# Fitting an antibody to a mixed polar and hydrophobic site on a Pop8-like protein

A surface that mixes oily and charged side chains poses a chemical problem: a binder must cover the first without stripping the second of water and leaving them unpaired. Here, helical leucines lay among acidic, basic and amide groups, flanked by loops bearing aromatic rings. The target was the ribonucleases P/MRP subunit Pop8-like domain-containing protein of Serendipita vermifera MAFF 305830, possibly a single domain of it. All structures and binding effects below were predicted, and none was measured.

Target sequence: MPRSKTKPAHRDSLTRLRLTVTPPSKDELLLRQTIQQALEQTFGLSRAFTYFDFVVNETDSDEIVIQVATLDASYFTAALAAFSGHNTFSVKEQVDFLPED

Starting antibody Fv: VH: EVQLQESGPSLVKPSQTLSLTCSVTGDSVDSISWSWIRKFPGNKLEYMGYIFYDGDTNYHPSLKSRISITRDTSKNQHYLQLSSVTTEDTATYYCANSSNHYWGEGTLVTVSA VL: DIVLTQSPATLSVTPGDSVSLSCRASQSIGSVLHWYQQKSHESPRLLIKYASERLSGIPSRFSGSGSGTDFTLSINSVETEDFGMYFCQQRQVLPLTFGGGTKLEIK

Predicted starting complex, target first:
């Protein structure tokens, strides 16, 4: 079936956030709960479960990479910057991209 | 490669405390944060609790008054204590890492008078 | 607690059949759902994480799909070693919860 090539909608864009985690952790369950708490603290329960994925990153790094919808990226960066809890986060890099289909 | 092994008594009397040890080898970073899961007769799995790298815990609400998860990082061991057991606590008990990718072999604990 | 409902409870098939196992969550969990296989006398084995991400070493006949509340594990051309229990697990909200399981058995 032929594919129509159309300009992607803005909400189809993804953003990767490279984060330094202090203290370092690769415990995805802890990190997920902590990121959800950060969103809840800044924006309330309706934002606590905003979708994100962990992206495979180099081993032995104290950095993690999360992938979010670009339209949601500002919620994550704002919430993580304001957050105080089990871990703290610093945004080291932010890259927008269109997903491969 | 990470290896986990549960140990402890296989038979516990009602009202006593069930105590299990999980011994971990092969991974120092992920050996700090662990979980306990049990499987009842009838193939039902239950998350019991989790200990985070900083020592904080999260417990299943139904167990919160009876459960304690602790660790000794110098021995790479995690411990489960479940107090006031009844026959309904009969299950195979597993320890598992934070992602639940690595599981111990499991140990059957029977609660019986 | 988030309840995960797996269906069917038992699925009887002949090797070579293709099957789909369902997991439905009582509220949205995004894509934070893992699938496990447990054969008799073995510990659970993680097959799929985050709804669709197959772990290294898992045969390509296993695939996962879904998001939100409805999730599917598909096995294309079941092999004899695939018989056993299959569980879904959500990891979006503590406490972690498992589905009741689907038993895949030989017809």
């Amino acid at each position: 079936m032929p594919r129509s090539k159309t300009k992607p909608a803005h909400r189809d864009s993804l953003t990767r956030l490279r984060l330094t985690v202090t203290p370092p952790s690769k415990d995805e369950l802890l990190l997920r709960q902590t990121i959800q708490q950060a969103l809840e603290q800044t924006f309330g329960l309706s934002r606590a479960f905003t979708y994100f994925d962990f992206v495979v990153n180099e081993t032995d790094s104290d950095e993690i990479v999360i992938q979010v919808a670009t339209l949601d990226a500002s919620y994550f960066t704002a919430a993580l910057a304001a957050f105080s809890g089990h871990n703290t986060f610093s945004v080291k890099e932010q890259v927008d991209f269109l997903p491969e289909d | 490669e990470v290896q986990l092994q549960e140990s402890g008594p296989s038979l516990v009397k009602p009202s006593q405390t069930l105590s299990l040890t999980c011994s971990v080898t092969g991974d120092s970073v992920d050996s700090i944060s662990w979980s306990w899961i049990r499987k009842f007769p009838g193939n039902k799995l239950e998350y019991m609790g989790y200990i985070f790298y900083d020592g904080d815990t999260n417990y299943h609400p139904s167990l919160k008054s009876r459960i304690s998860i602790t660790r000794d990082t110098s021995k790479n061991q995690h411990y489960l204590q479940l107090s006031s057991v009844t026959t309904e606590d009969t299950a195979t008990y597993y320890c598992a890492n934070s992602s639940n990718h690595y599981w111990g072999e499991g140990t059957l604990v029977t609660v019986s008078a | 607690d988030i309840v995960l409902t797996q269906s069917p409870a038992t699925l009887s098939v002949t090797p070579g059949d293709s099957v789909s196992l369902s997991c439905r969550a009582s509220q949205s969990i995004g894509s934070v759902l893992h699938w496990y296989q447990q054969k008799s006398h073995e510990s659970p084995r993680l097959l799929i994480k985050y709804a669709s991400e197959r772990l290294s070493g898992i045969p390509s006949r296993f695939s996962g799909s879904g998001s939100g509340t409805d999730f599917t594990l598909s096995i294309n051309s079941v092999e004899t070693e695939d018989f056993g229990m299959y569980f879904c697990q959500q990891r979006q909200v503590l406490p972690l919860t498992f589905g009741g399981g689907t038993k895949l058995e030989i017809k």

Numbering runs sequentially along each chain, without an antibody numbering scheme. Each mutant was made from, and compared with, the best design so far, called the baseline.

## The heavy chain near target Asp27 and Leu30

Consider heavy-chain Phe52→Gln. Relative to the starting baseline, predicted affinity fell sharply. The ring, in CDR-H2, had rested against target Leu30, and the mutant could not be placed reliably. In this setting, a flexible amide was apparently a poor substitute for that hydrophobic cover.

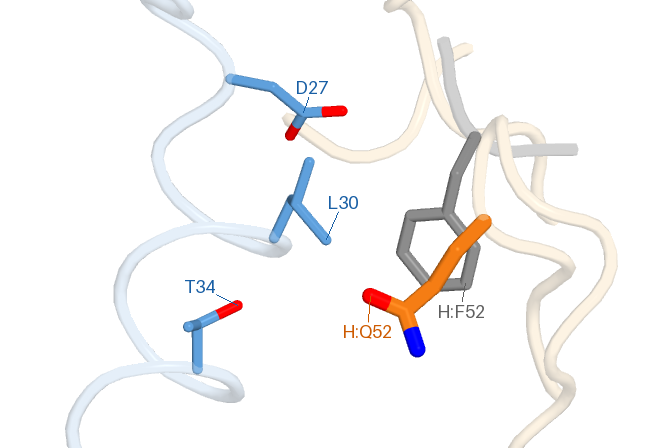
Heavy-chain Phe52→Gln near target Asp27, Leu30 and Thr34, with the old side chain gray, the new one orange and target residues blue. In every panel, a dashed line is a polar contact in that particular model; the description keeps to bonds found in a majority of the models.

The modelled interaction of the heavy-chain Tyr50→Phe mutant gained greatly in strength. This CDR-H2 tyrosine had touched target Leu29 and hydrogen-bonded to target Asp27. Phenylalanine kept the leucine contact, while heavy-chain Ser98 in CDR-H3 took up a bond to Asp27 and also met Leu29. Light-chain Tyr50 settled against target Glu28. Removing the hydroxyl may have allowed a closer fit without leaving the carboxylate short of partners. This mutant became the baseline.

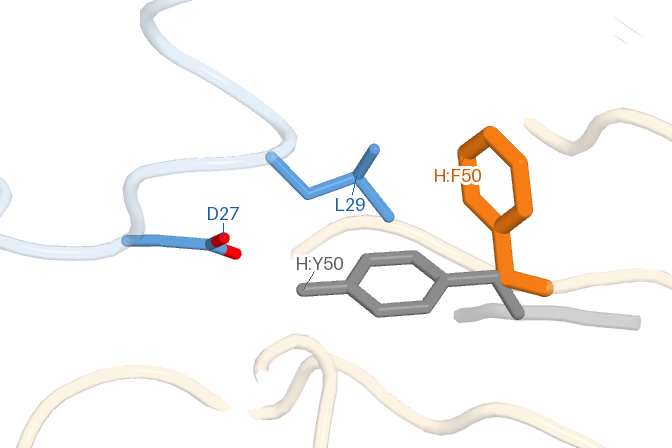
Heavy-chain Tyr50→Phe beside target Asp27 and Leu29.

When we introduced heavy-chain Ser33→Leu and Phe50→Asp, we saw much looser predicted binding. No dependable complex emerged. Ser33, in CDR-H1, had hydrogen-bonded to target Asp27, which a leucine side chain cannot do. Aspartate would put negative charge beside that acid and the oily target Leu29. Either replacement could have been responsible.

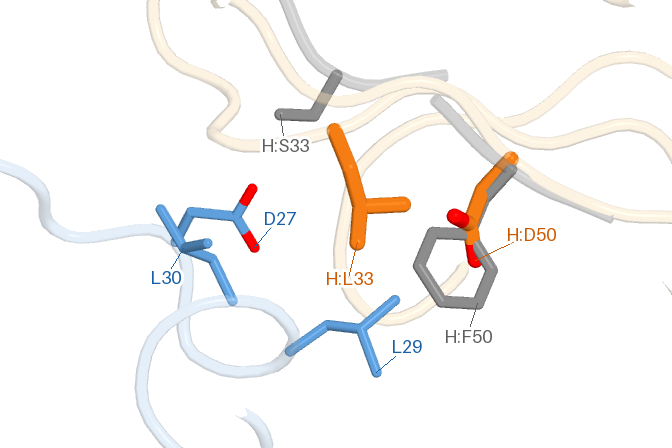
Heavy-chain Ser33→Leu and Phe50→Asp, overlaid on the earlier pose, near target Asp27, Leu29 and Leu30.

The binder with heavy-chain Ser33→Ala, Phe52→Met and Ser98→Ile was a far weaker predicted hit. Its placement was uncertain. The serine hydroxyls that bonded to target Asp27 were gone, as was the ring lying against target Leu30, Gln33 and His86. An unpaired carboxylate was a plausible cost, although the replacements were not separated.

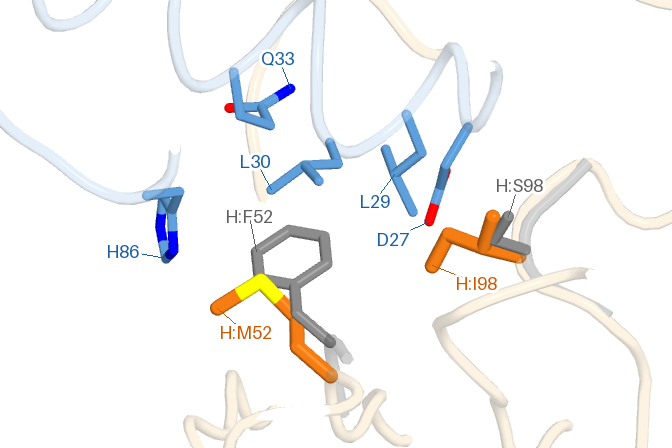
Heavy-chain Phe52→Met and Ser98→Ile, overlaid on the earlier pose, near target Asp27, Leu29, Leu30, Gln33 and His86.

Versus the baseline, the mutant with heavy-chain Phe52→Ile and Asp54→Asn was probably a much weaker binder, by prediction. Isoleucine still reached target Leu30 and His86 but missed Gln33, and asparagine lost the aspartate's hydrogen bond to His86. Light-chain Arg91 gained a salt bridge to target Glu28, while other light-chain contacts with target Glu28, Arg32 and Gln36 disappeared. The new ion pair evidently did not compensate.

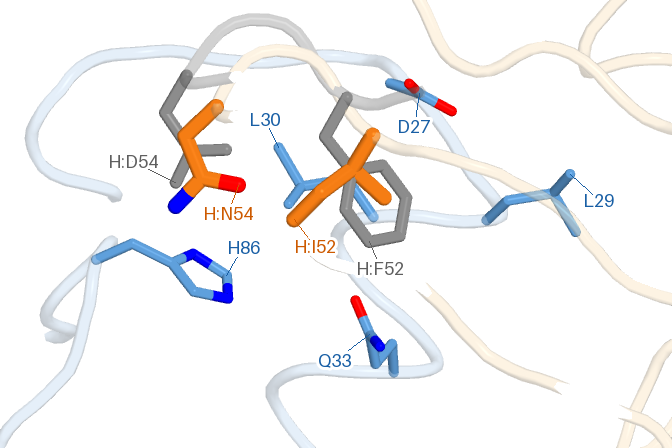
Heavy-chain Phe52→Ile and Asp54→Asn near target Asp27, Leu29, Leu30, Gln33 and His86.

## CDR-L3 and CDR-H2 along the target helix

Consider light-chain Arg91→Met and Val93→Phe, both in CDR-L3. Computed affinity was lower than the baseline's. Arginine had only grazed the target, whereas methionine lay against target Glu28 and Leu29. Phenylalanine extended the valine's contact with target Phe49 to Thr50 and Tyr51. However, hydrogen bonds from heavy-chain Asp54 to target His86 and from the light-chain Gln92 backbone to target Gln36 were lost. Those losses, or the removal of a positive charge near Glu28, may have outweighed the added packing.

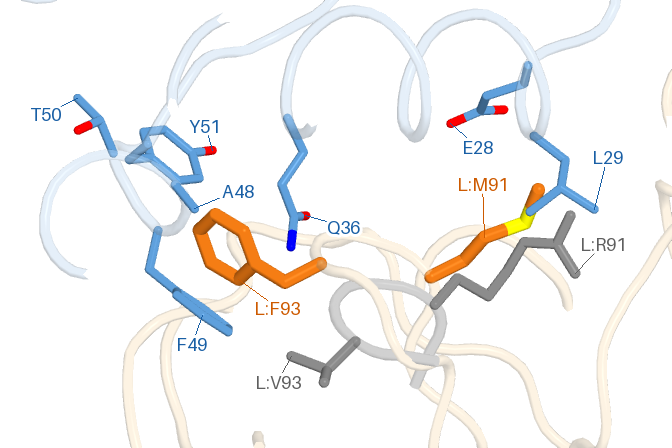
Light-chain Val93→Phe and Arg91→Met near target Glu28, Leu29, Gln36, Phe49 and Tyr51.

The predicted interaction of the heavy-chain Asn58→Val mutant lost a great deal of strength. This CDR-H2 asparagine had made no lasting target contact. Valine touched target Gln33, and further contacts appeared elsewhere, so the contacts did not explain the result.

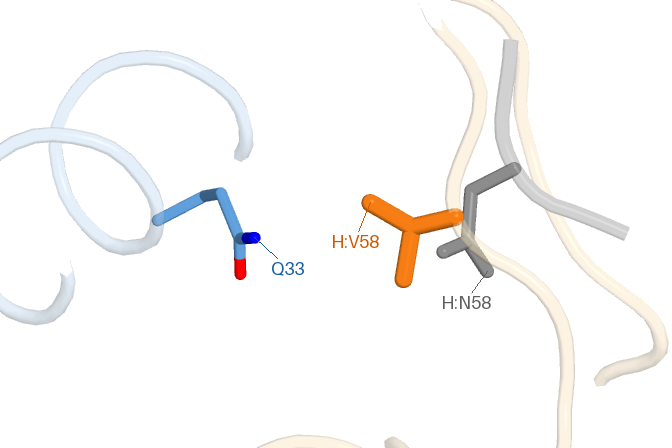
Heavy-chain Asn58→Val beside target Gln33.

Introducing heavy-chain Phe50→Tyr with light-chain Gln92→Ser and Leu94→Gly gave looser modelled binding. Tyrosine kept the contact with target Leu29. Serine gave up the hydrogen bonds that Gln92 had made with target Arg32, Gln36 and the Phe49 backbone, and glycine withdrew from target Gln33. Restoring the hydroxyl, whose removal had helped earlier, could alone have accounted for the decline.

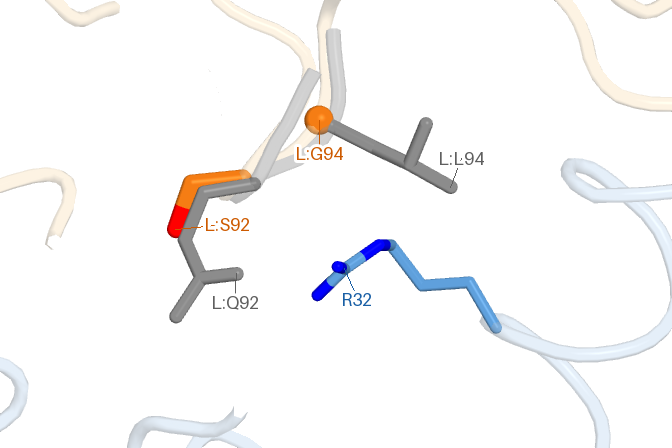
Light-chain Gln92→Ser and Leu94→Gly near target Arg32, with the old binder overlaid on the new pose.

The binder with heavy-chain Phe50→Glu and Asp56→Asn was a much weaker hit in the model. It found no convincing orientation. Asp56, in CDR-H2, had touched and hydrogen-bonded to target His86. Glutamate traded the ring against target Leu29 for a carboxylate, echoing the earlier aspartate and suggesting, without isolating the effect, that acid suited this position poorly.

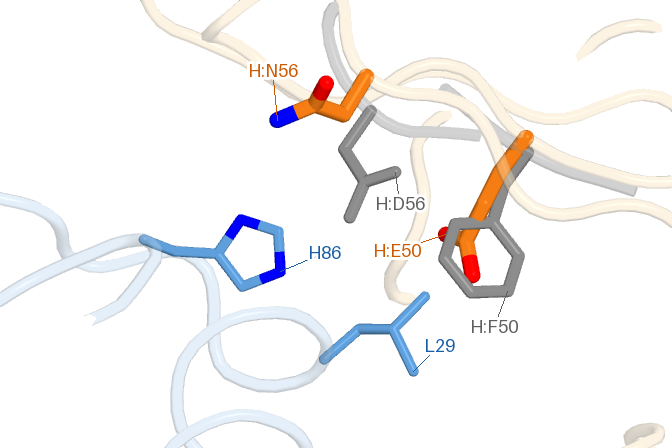
Heavy-chain Asp56→Asn and Phe50→Glu, overlaid on the earlier pose, near target Leu29 and His86.

Versus the baseline, the mutant with heavy-chain Phe50→Tyr and light-chain Arg91→Lys was predicted to be by far the weaker binder. Its binding mode was unresolved. The hydroxyl had returned to the ring that faced target Leu29, and lysine kept the charge of an arginine that only skimmed target Leu29 and Arg32. Because other tyrosine-bearing designs had docked, the lysine or the combination probably contributed.

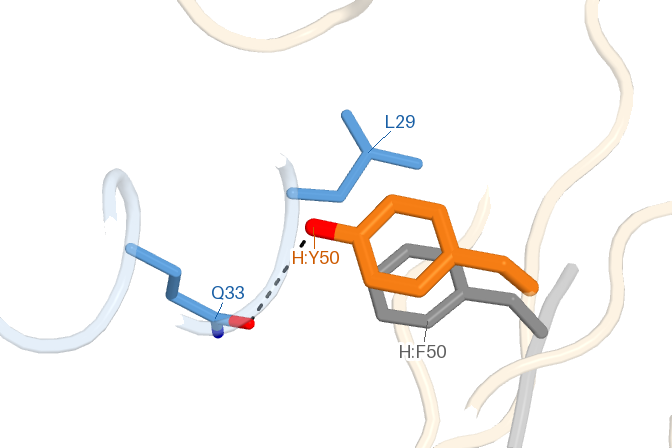
Heavy-chain Phe50→Tyr near target Leu29 and Gln33.

Consider heavy-chain Asp56→Gly with light-chain Val93→Phe and Leu94→Phe. Predicted affinity rose, and this mutant became the baseline. Glycine surrendered the contact with target His86. Light-chain Phe93 spread across target Gln36, Phe49, Thr50 and Tyr51, while light-chain Phe94 met target Leu29, Arg32 and Gln33 and bonded to Gln36 through its backbone. The pose shifted: heavy-chain Tyr53 reached target Ser25 and Asp27, and heavy-chain Ser98 let go. Broader aromatic packing was a likely benefit, but Phe93 had also appeared in a losing mutant, so credit belonged to the combination.

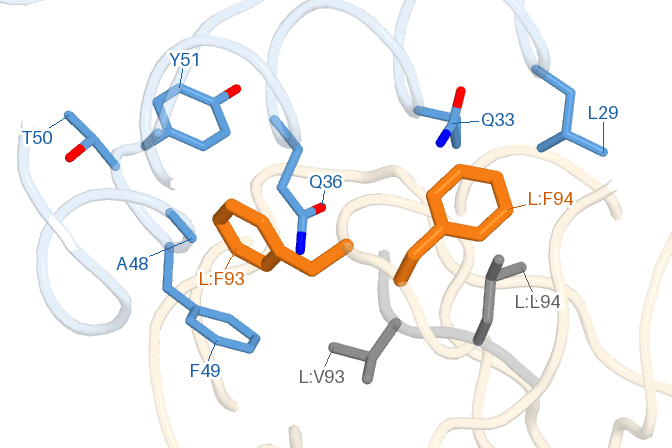
Light-chain Leu94→Phe and Val93→Phe near target Leu29, Gln33, Gln36, Phe49 and Tyr51.

The computed interaction of the mutant with light-chain Gln92→Ser and Phe93→Val lost much of the new baseline's strength. No trustworthy pose remained. Glutamine had touched target Tyr51 and hydrogen-bonded to target Arg32 and the target Phe52 backbone, while the ring had covered the target loop around Phe49. The smaller side chains presumably left this patch poorly filled.

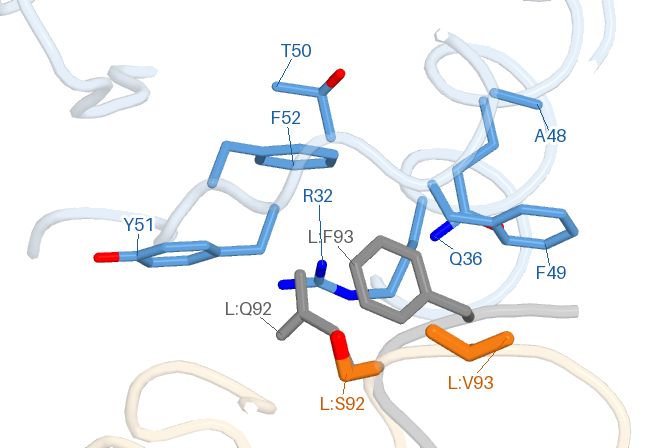
Light-chain Phe93→Val and Gln92→Ser near target Arg32, Gln36, Phe49, Tyr51 and Phe52.

## The binder loops facing target Tyr51 and His86

When we introduced heavy-chain Phe52→Gln and light-chain Ser28→Phe, we saw tighter predicted binding, and both were carried into the baseline. In CDR-L1, serine had merely brushed target Tyr51. Phenylalanine lay against target Tyr51, Lys7 and Pro8 and formed a backbone-to-backbone hydrogen bond with target Lys5. Heavy-chain Gln52 kept target Leu30 but lost Leu29, and heavy-chain Phe50 now reached Leu30 too. Since the glutamine alone had hurt the starting design, the new ring plausibly drove the gain, though the changed surroundings may also have accommodated the amide.

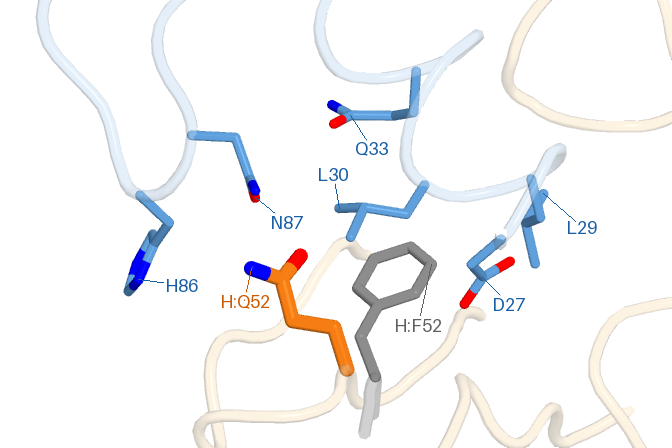
Heavy-chain Phe52→Gln near target Asp27, Leu29, Leu30, Gln33, His86 and Asn87.

The binder with light-chain Gln92→Ser alone was a comparable predicted hit, and the baseline stayed. Serine lost the hydrogen bonds to target Arg32 and the target Phe52 backbone and scarcely reached target Tyr51. Those contacts thus seemed dispensable here. This pointed to the loss of light-chain Phe93 as the likelier trouble in the earlier paired replacement, although the backgrounds differed.

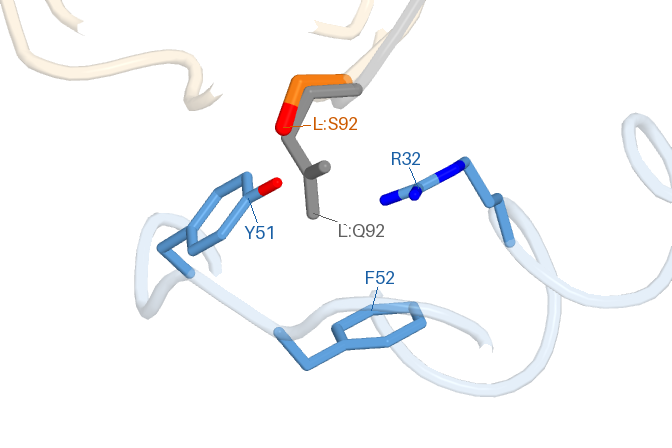
Light-chain Gln92→Ser near target Arg32, Tyr51 and Phe52.

Versus the baseline, the mutant with heavy-chain Gly56→Thr and light-chain Phe94→Val was expected to be the weaker binder. Threonine, like glycine, hardly met target His86, and valine preserved the contacts with target Gln33 and Gln36. The losses lay elsewhere: heavy-chain Tyr53 left target Pro23 and the His86 backbone, and the heavy-chain Ser33 backbone released target Asp27. Either replacement may have altered how the heavy chain sat.

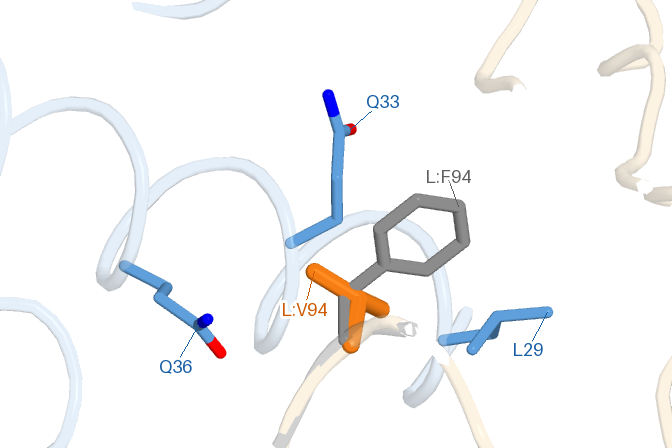
Light-chain Phe94→Val near target Leu29, Gln33 and Gln36.

Consider heavy-chain Phe50→Val with light-chain Gly30→Val and Phe93→Leu. Modelled affinity dropped steeply, and the complex could not be positioned with assurance. One lost ring had spanned target Leu29, Leu30 and Gln33, and the other target Gln36 and the Phe49 loop. Smaller aliphatic groups probably covered these surfaces less well, and valine at position 30 in CDR-L1 may have crowded target Tyr51.

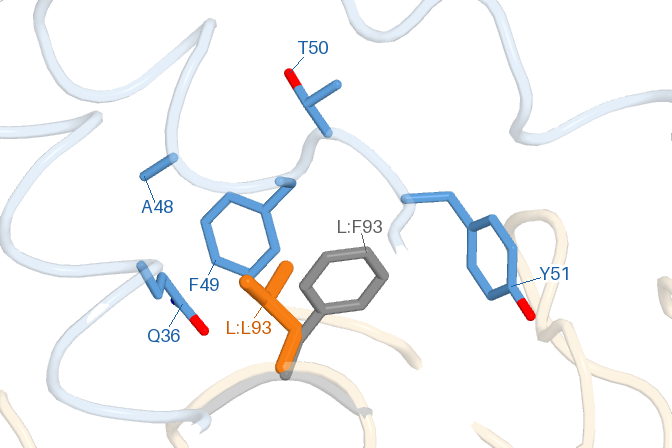
Light-chain Phe93→Leu, overlaid on the earlier pose, near target Gln36, Phe49, Thr50 and Tyr51.

## The whole interface

The best design combined heavy-chain Tyr50→Phe, Phe52→Gln and Asp56→Gly with light-chain Ser28→Phe, Val93→Phe and Leu94→Phe. It had a confidently modelled interface and was predicted to bind far better than the start.

Final antibody Fv: VH: EVQLQESGPSLVKPSQTLSLTCSVTGDSVDSISWSWIRKFPGNKLEYMGFIQYDGGTNYHPSLKSRISITRDTSKNQHYLQLSSVTTEDTATYYCANSSNHYWGEGTLVTVSA VL: DIVLTQSPATLSVTPGDSVSLSCRASQFIGSVLHWYQQKSHESPRLLIKYASERLSGIPSRFSGSGSGTDFTLSINSVETEDFGMYFCQQRQFFPLTFGGGTKLEIK

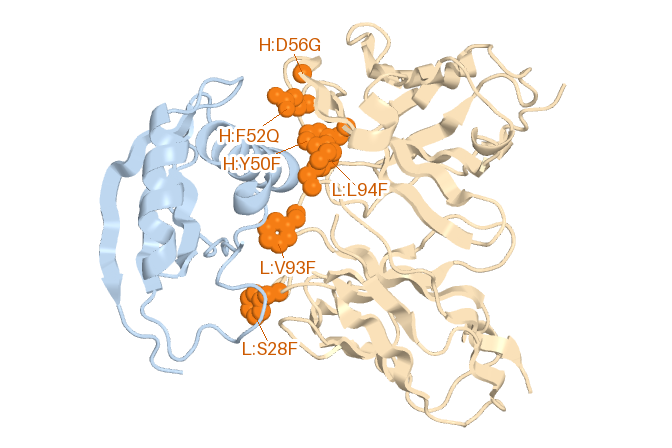
The final complex, with the target pale blue, the binder pale orange and side chains that differ from the start as orange spheres.

The predictions favored phenylalanine at heavy-chain 50, over target Leu29 and Leu30; this was the only gain traced to a single replacement. In combination, they also favored rings at light-chain 28, 93 and 94, covering the target's N-terminal segment, its Phe49–Tyr51 loop and its Gln33, respectively. Polar partners accompanied this packing: heavy-chain Ser33 and Ser98 for target Asp27, heavy-chain Tyr53 and Asp54 for target His86, and light-chain Tyr50 for target Glu28. Light-chain 92 tolerated serine in the final setting, and the preference at heavy-chain 52 appeared to depend on context.

The predictions disfavored tyrosine at heavy-chain 50 and valine at heavy-chain 58. They also went against combinations that put an acid at heavy-chain 50, removed the serine hydroxyls facing target Asp27, replaced light-chain Arg91 or shrank the light-chain rings at 93 and 94.